Biochemist: The target is a peptidase inhibitor family I36 protein from Streptosporangiales, or possibly one domain of it: MNGIVRRVSLTVAGAAVAAGVTVPVSAAHADEPLPCPRIFGVLCVFTGPNGHGELRLFRHEEQFLAPPVRSAQNQSPLPWCLYRDPGFNGEHREIDRGQTIGDLGFHAHSARPGNCPA

The starting design is an 88-residue minibinder: DLKEKIKILRFALKQLEKGIFTFNTGINILRYLLANAPEEMKDEIRELMKEAEEKGVFSAKVIQRVIEIIREFLRIVKKELKEKEEKQ

In silico complex, binder last:
């Protein structure tokens, strides 16, 4: 079943890589998973948007992320809060249980489990 | 961004001066310095990182040297920021 995109591009074999002819799925954009290992109880993060760059996995708070992260997938049973500055400061974005965020809108330098402050 | 560097360096100084930080936080401070500090500082940063990794801890000697490196780097970044603001 995997590789359907490669086979579906039979109509335009040479342009399969640019297969913008695939069915657009708006819901898939909202739920599109990142290339994370299937490990429960972790926050899966990447230094680039949309799962690009370096992969890191966290179970516990991280006061300082270097390099910073730009995308995340929450595979834990808790919400997580990602912060622009180290030490849980600055602009923040909450990631609910099971949520994927393809682009935080900032580079996060710290993260911890729990809701973001109000 | 020079203002971002200042924020990060101040955070790092605070953690090191208090002596309350995890090993991973200490290594990430050194990784940040290795990526961002002037080239002439990087050889010593590499040696300090190697020592911390081999020992599995940050000794008082290593912590003090990292503090001194960060203070010097912070002076450089603050000077650069001041110069850019004077050109605007």
């Amino acid at each position: 079943m995997n590789g359907i995109v490669r086979r579906v591009s039979l109509t335009v074999a040479g342009a399969a890589v640019a297969a913008g002819v695939t069915v657009p799925v708006s819901a898939a954009h909202a739920d599109e998973p990142l290339p994370c290992p299937r490990i429960f109880g972790v926050l899966c993060v990447f230094t680039g948007p949309n799962g690009h760059g370096e992969l890191r996995l966290f179970r516990h708070e991280e006061q300082f992320l270097a390099p910073p992260v730009r995308s995340a997938q929450n595979q834990s049973p808790l919400p997580w809060c990602l912060y622009r500055d180290p030490g849980f400061n600055g602009e923040h974005r909450e990631i609910d249980r099971g949520q994927t965020i393809g682009d935080l809108g900032f580079h996060a330098h710290s993260a911890r489990p729990g809701n973001c402050p109000a | 961004d020079l203002k971002e560097k200042i924020k990060i360096l101040r955070f790092a100084l605070k953690q090191l001066e208090k002596g309350i930080f995890t090993f991973n936080t200490g290594i990430n401070i050194l990784r940040y310095l290795l990526a961002n500090a002037p080239e002439e500082m990087k050889d010593e940063i590499r040696e300090l990182m190697k020592e911390a990794e081999e020992k599995g801890v940050f000794s008082a000697k290593v912590i003090q040297r990292v503090i001194e490196i960060i203070r010097e780097f912070l002076r450089i970044v603050k000077k650069e920021l001041k110069e850019k603001e004077e050109k605007q």

Where do they meet?

Structural biologist: The target presents R56 and H109 on strands, and E62, Q63, F64, A66 and R84 through G87 on loops. The binder faces them with helices 1 and 2. All structures here are computed, so every binding effect is a prediction.

Biochemist: Call the best design so far the baseline. Binder E4, in helix 1, grazes target H109. What is expected of E4K?

Structural biologist: Predicted binding is impaired, and the mutant has no reliable pose. Reversing the charge may be unfavorable near target R84.

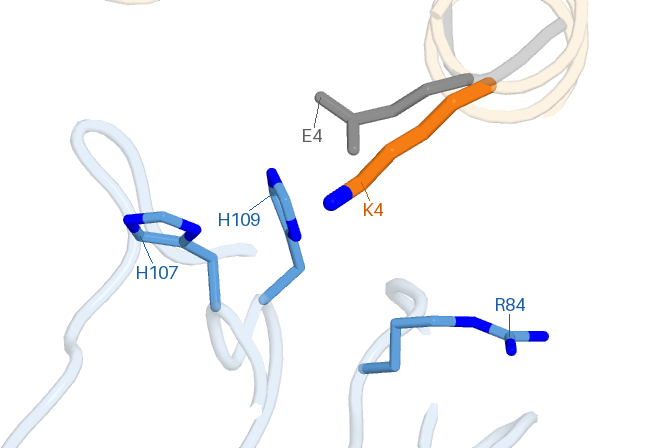
Binder E4K near target R84, H107 and H109, with the old side chain gray, the new one orange and target residues blue. These views use one predicted model apiece and draw its polar contacts as dashes; the text counts only contacts that most of the models share.

Biochemist: Binder N28, in helix 2, rests against target F64 and hydrogen-bonds to its backbone. Is N28W predicted to bind less well?

Structural biologist: Yes, weaker binding is predicted, with no clear placement. Tryptophan probably cannot reproduce the small amide's hydrogen bond in the same space.

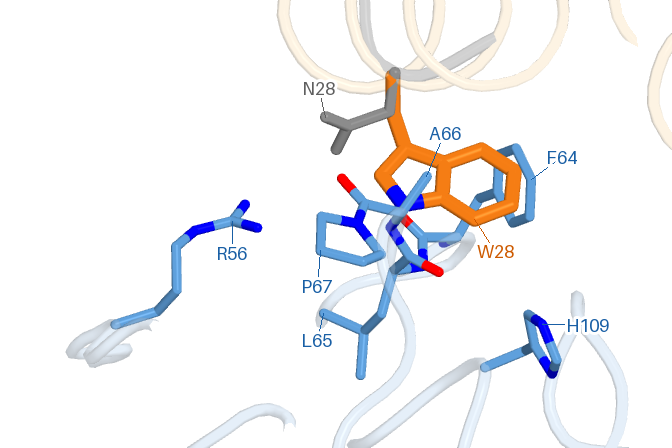
Binder N28W laid onto the earlier design's pose, near target R56, F64, A66 and H109.

Biochemist: Binder F11, in helix 1, lies against target Q63, F64, P86 and G87. What consequence does F11K have?

Structural biologist: Predicted binding becomes weaker, and the pose is uncertain. The ring bridges the target's loops, a job that a flexible, charged lysine seems to do poorly.

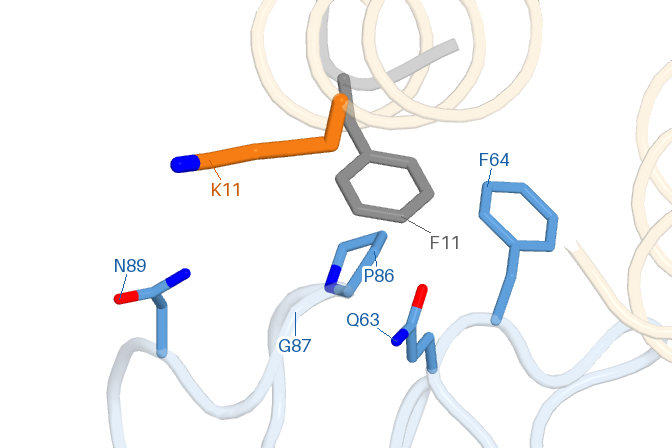
Binder F11K beside target Q63, F64, P86 and G87.

Biochemist: Binder K7, in helix 1, forms a salt bridge with target D85 near the positive R84. Binder Y32, in helix 2, touches target F64. Is a loss of binding expected with K7Q plus Y32E?

Structural biologist: Yes, binding is predicted to decline, leaving no dependable pose. Removing the salt bridge or putting a carboxylate against a nonpolar ring could each be responsible.

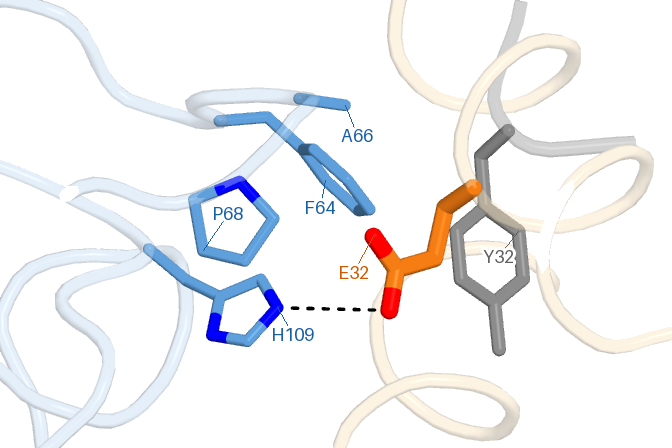
Binder Y32E near target F64, A66, P68 and H109.

Biochemist: Binder I8, in helix 1, nestles against target F64, P86 and H109, while binder E4 skims that histidine. Would E4N with I8E make computed binding worse or better?

Structural biologist: Worse, by prediction, and the new contacts are unresolved. I suspect the cost of burying glutamate, though this pair doesn't isolate it.

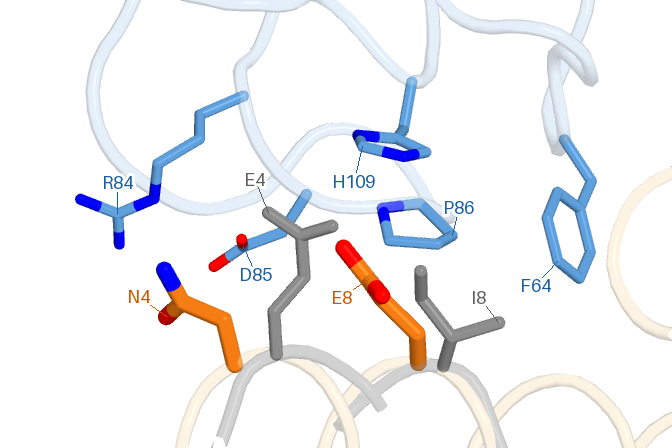
Binder I8E and E4N near target F64, R84, P86 and H109.

Biochemist: Binder R31, in helix 2, makes a salt bridge with target E54 but also lies near target R56. What is the expected outcome of R31Y?

Structural biologist: Binding is expected to be impaired, without a settled pose. Losing the bridge in this design, or accommodating a bulky ring, may outweigh any relief from repulsion. The starting design remains the baseline.

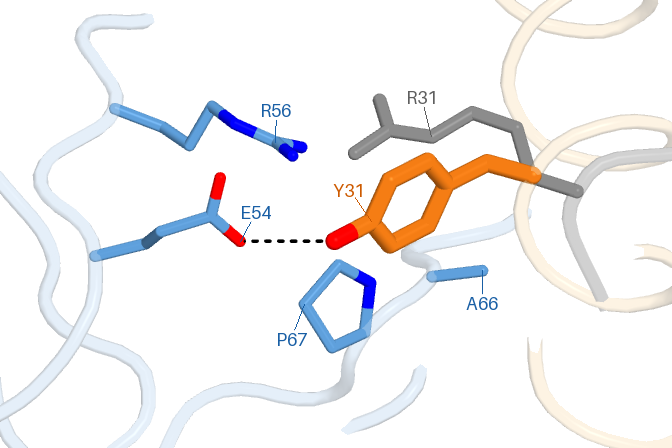
Binder R31Y beside target E54, R56, A66 and P67.

Biochemist: Back to binder K7 and its salt bridge with target D85. Is poorer binding expected from K7R?

Structural biologist: No, better binding is predicted. Arginine keeps the bridge and also packs against target D85, although target R84 stays close. Its broad, flat guanidinium group may fit this loop more snugly. K7R enters the baseline.

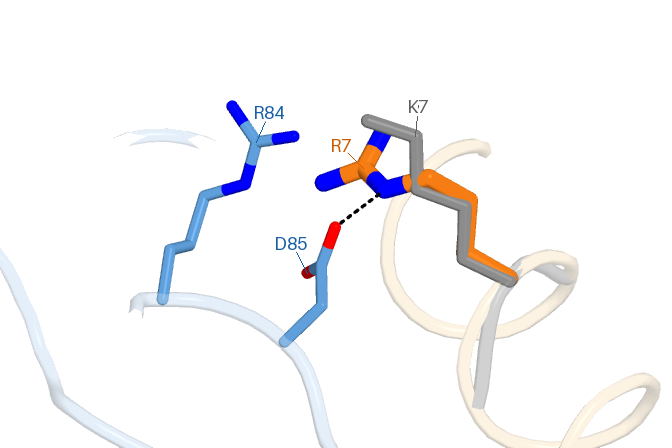
Binder K7R near target R84 and D85, with the old binder laid onto the new pose.

Biochemist: Binder E53, in helix 3, has no lasting contact with the target. What does E53K do?

Structural biologist: Computed binding is essentially unchanged. The lysine finds no steady partner either, which may explain it. Binder R31 gains contact with target A66, without evident benefit. The baseline keeps E53.

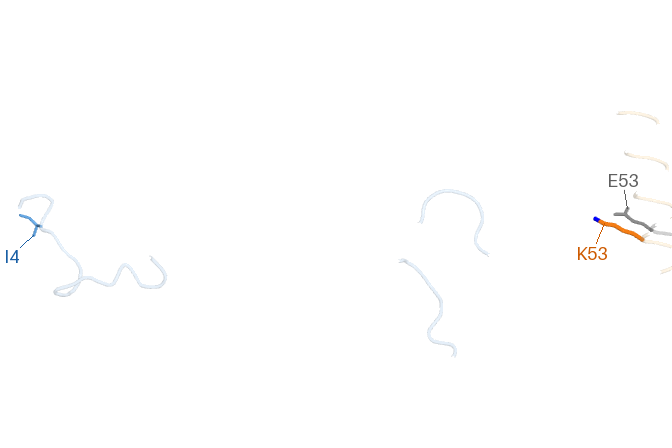
Binder E53K with target I4.

Biochemist: Binder F11 spans target Q63, F64, P86 and G87, and binder Q15, a turn along, brushes that glutamine. Is binding predicted to suffer with F11M plus Q15N?

Structural biologist: Yes, predicted binding falls sharply, and no convincing pose emerges. Methionine is hydrophobic but lacks the flat aromatic face, so shape may matter here. Q15N could also contribute.

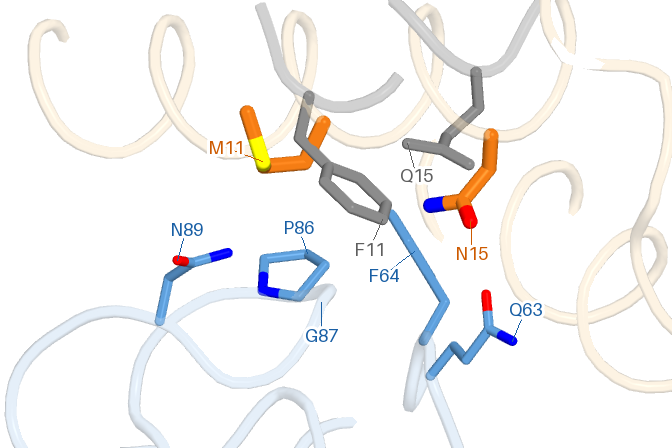
Binder F11M and Q15N near target Q63, F64, P86 and G87.

Biochemist: In this baseline, binder R31 sits near target R56 without the bridge to target E54. Would R31K be worse or better?

Structural biologist: Neither, in the prediction. Lysine touches target A66 but leaves a positive charge beside target R56, so the electrostatics probably change little. The baseline keeps arginine.

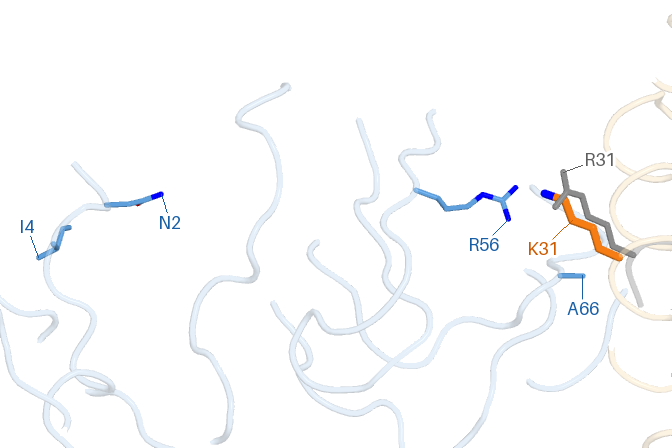
Binder R31K near target N2, I4, R56 and A66.

Biochemist: Binder I29, in helix 2, leans on target F64, which is also part of the patch under binder F11. What do you expect from F11D with I29L?

Structural biologist: Binding is expected to be severely impaired, and the binder cannot be placed reliably. A short, charged aspartate seems a poor cover for that patch, though the leucine's share is unknown.

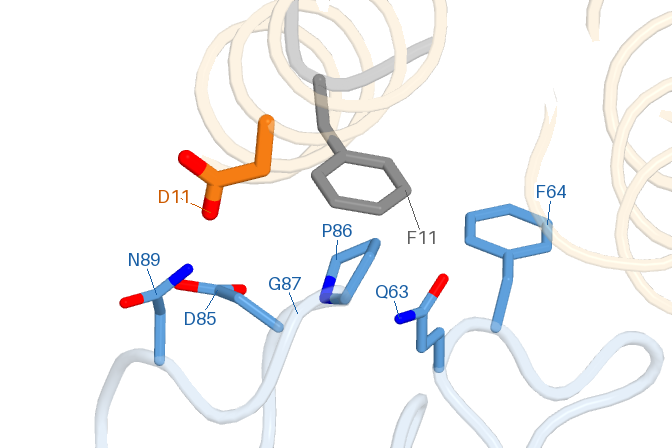
Binder F11D beside target Q63, F64, D85, P86 and G87.

Biochemist: Binder R7 pairs with target D85, and binder N24, in helix 2, hydrogen-bonds to target E62. Is weaker binding expected from R7Q plus N24W?

Structural biologist: Yes, far weaker binding is predicted, with no trustworthy pose. Glutamine cannot form the salt bridge, and tryptophan may disrupt the hydrogen bond. Either could matter.

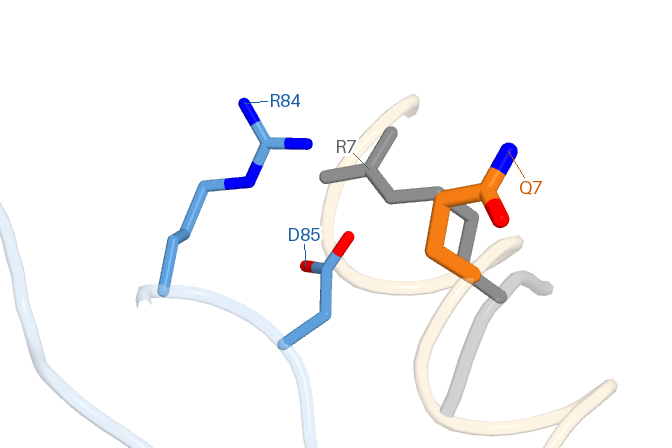
Binder R7Q near target R84 and D85.

Biochemist: Binder T25, in helix 2, lightly touches target Q63 and F64. What follows from combining T25E with R7H, which replaces the partner of target D85?

Structural biologist: Predicted binding becomes much weaker, and the arrangement is uncertain. Histidine is shorter than arginine and mostly neutral, so it probably loses the bridge. The glutamate may also be unwelcome beside target F64.

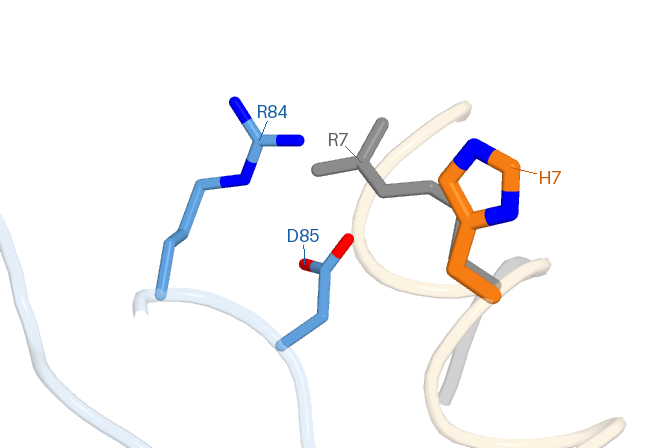
Binder R7H beside target R84 and D85.

Biochemist: Binder N24 has its hydrogen bond to target E62, while binder I63, in helix 4, makes no persistent target contact. Is a loss of binding expected with N24H plus I63V?

Structural biologist: No, a gain is predicted. Histidine keeps the hydrogen bond, and valine stays out of the interface. Better bond geometry or helix packing is conceivable, but the contacts don't tell us which replacement helps. Both join the baseline.

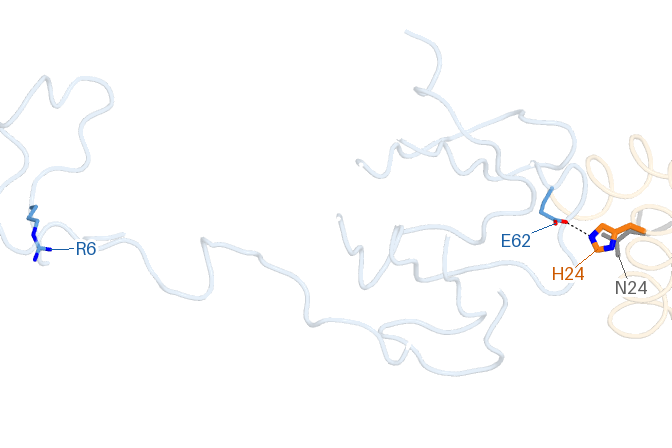
Binder N24H near target R6 and E62.

Biochemist: Neither binder F23, in helix 2, nor binder Q64, in helix 4, steadily touches the target. Would F23H with Q64K make things worse or better?

Structural biologist: Better, as modeled. Neither new residue engages the target consistently, so direct contacts don't explain the gain. Both are carried forward.

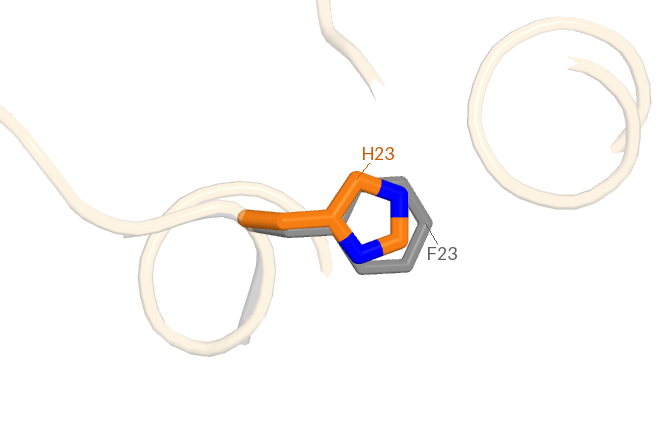
Binder F23H, with no target residue close enough to be drawn.

Biochemist: Binder I8 contacts target F64, P86 and H109, and binder R31 remains near target R56. What is the expectation for I8T plus R31I?

Structural biologist: Predicted binding is impaired relative to the baseline. Threonine keeps target F64 and P86 but loses H109, while the new isoleucine meets target A66. Binder E4 and A12 gain packing against target H109 and F64, respectively, but binder F11 loses target Q63, and binder N28 stops packing against target F64. The smaller, more polar threonine may loosen this cluster, though the pair alone cannot establish that.

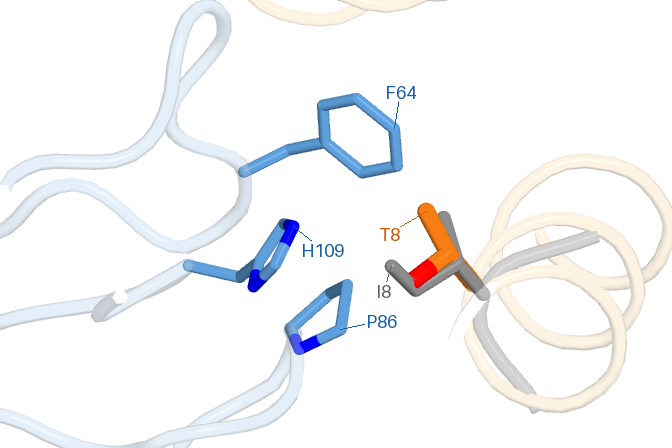
Binder I8T beside target F64, P86 and H109.

Biochemist: Suppose R31I, removing that charge near target R56, comes with K87A, at a binder helix 4 position with no stable target contact. Is weaker binding predicted?

Structural biologist: No, comparable binding is expected. Isoleucine again reaches target A66, and alanine has no regular partner. This baseline apparently doesn't need a charge at binder position 31. Neither replacement is kept.

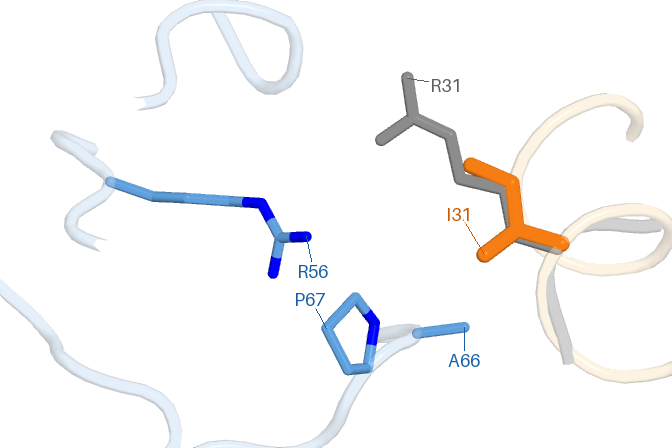
Binder R31I near target R56, A66 and P67.

Biochemist: What consequence does I8T have alone, given the isoleucine's fit against target F64, P86 and H109?

Structural biologist: Computed binding becomes weaker. Threonine again holds target F64 and P86 but not H109, which binder E4 picks up, and binder N28 again loses its packing against target F64. So I8T is enough to do harm, probably because this spot needs nonpolar bulk.

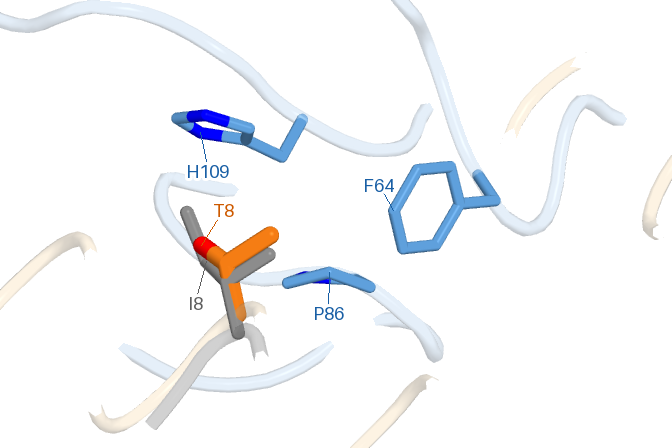
Binder I8T with target F64, P86 and H109.

Biochemist: Binder R7 both packs against target D85 and pairs with its charge. Is binding expected to drop with R7Q alone?

Structural biologist: Yes, it is predicted to decline steeply. Glutamine only grazes target D85, and the salt bridge is gone. That attraction seems to matter much more than any repulsion from target R84.

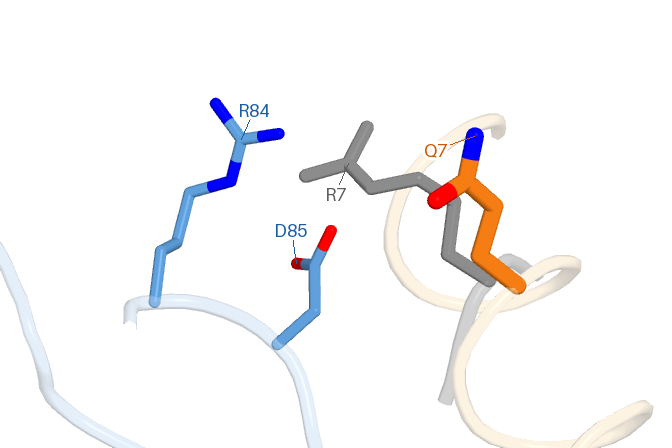
Binder R7Q beside target R84 and D85.

Biochemist: Which design comes out best overall?

Structural biologist: The one carrying K7R, F23H, N24H, I63V and Q64K. It is predicted to bind far better than the start, with a confidently modeled interface: DLKEKIRILRFALKQLEKGIFTHHTGINILRYLLANAPEEMKDEIRELMKEAEEKGVFSAKVVKRVIEIIREFLRIVKKELKEKEEKQ

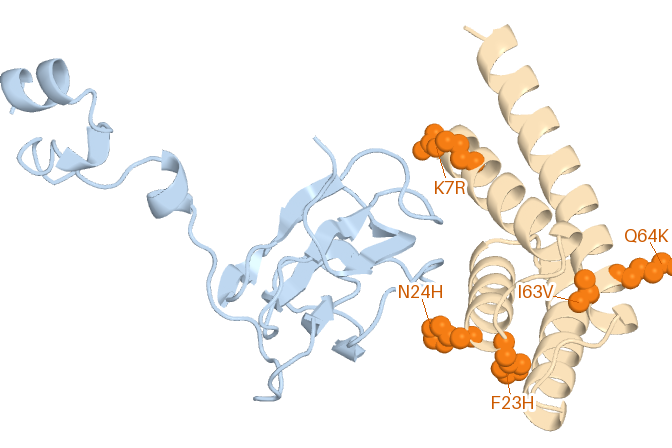
The whole final complex, with the target pale blue, the binder pale orange and side chains that differ from the start as orange spheres.

Biochemist: So what does this target want from a binder?

Structural biologist: The predictions favor nonpolar cover over target F64 and P86, supplied by isoleucine at binder position 8 and phenylalanine at 11. Binder I29 and Y32 also flank target F64, although neither is changed on its own. Beside that patch, the predictions favor arginine at binder position 7 for target D85, a compact amide at binder 28 for the backbone of target F64, and a hydrogen-bonding side chain at binder 24 for target E62. The gain with histidine there cannot be separated from I63V, and the gain from F23H with Q64K remains unexplained.

Binder position 31 looks more forgiving, accepting lysine or isoleucine in later baselines, though tyrosine fares worse in the starting design. On the binder, the predictions argue against lysine at 4, a neutral residue at 7, polar or charged residues at 8, giving up the ring at 11, and a bulky tryptophan at 28.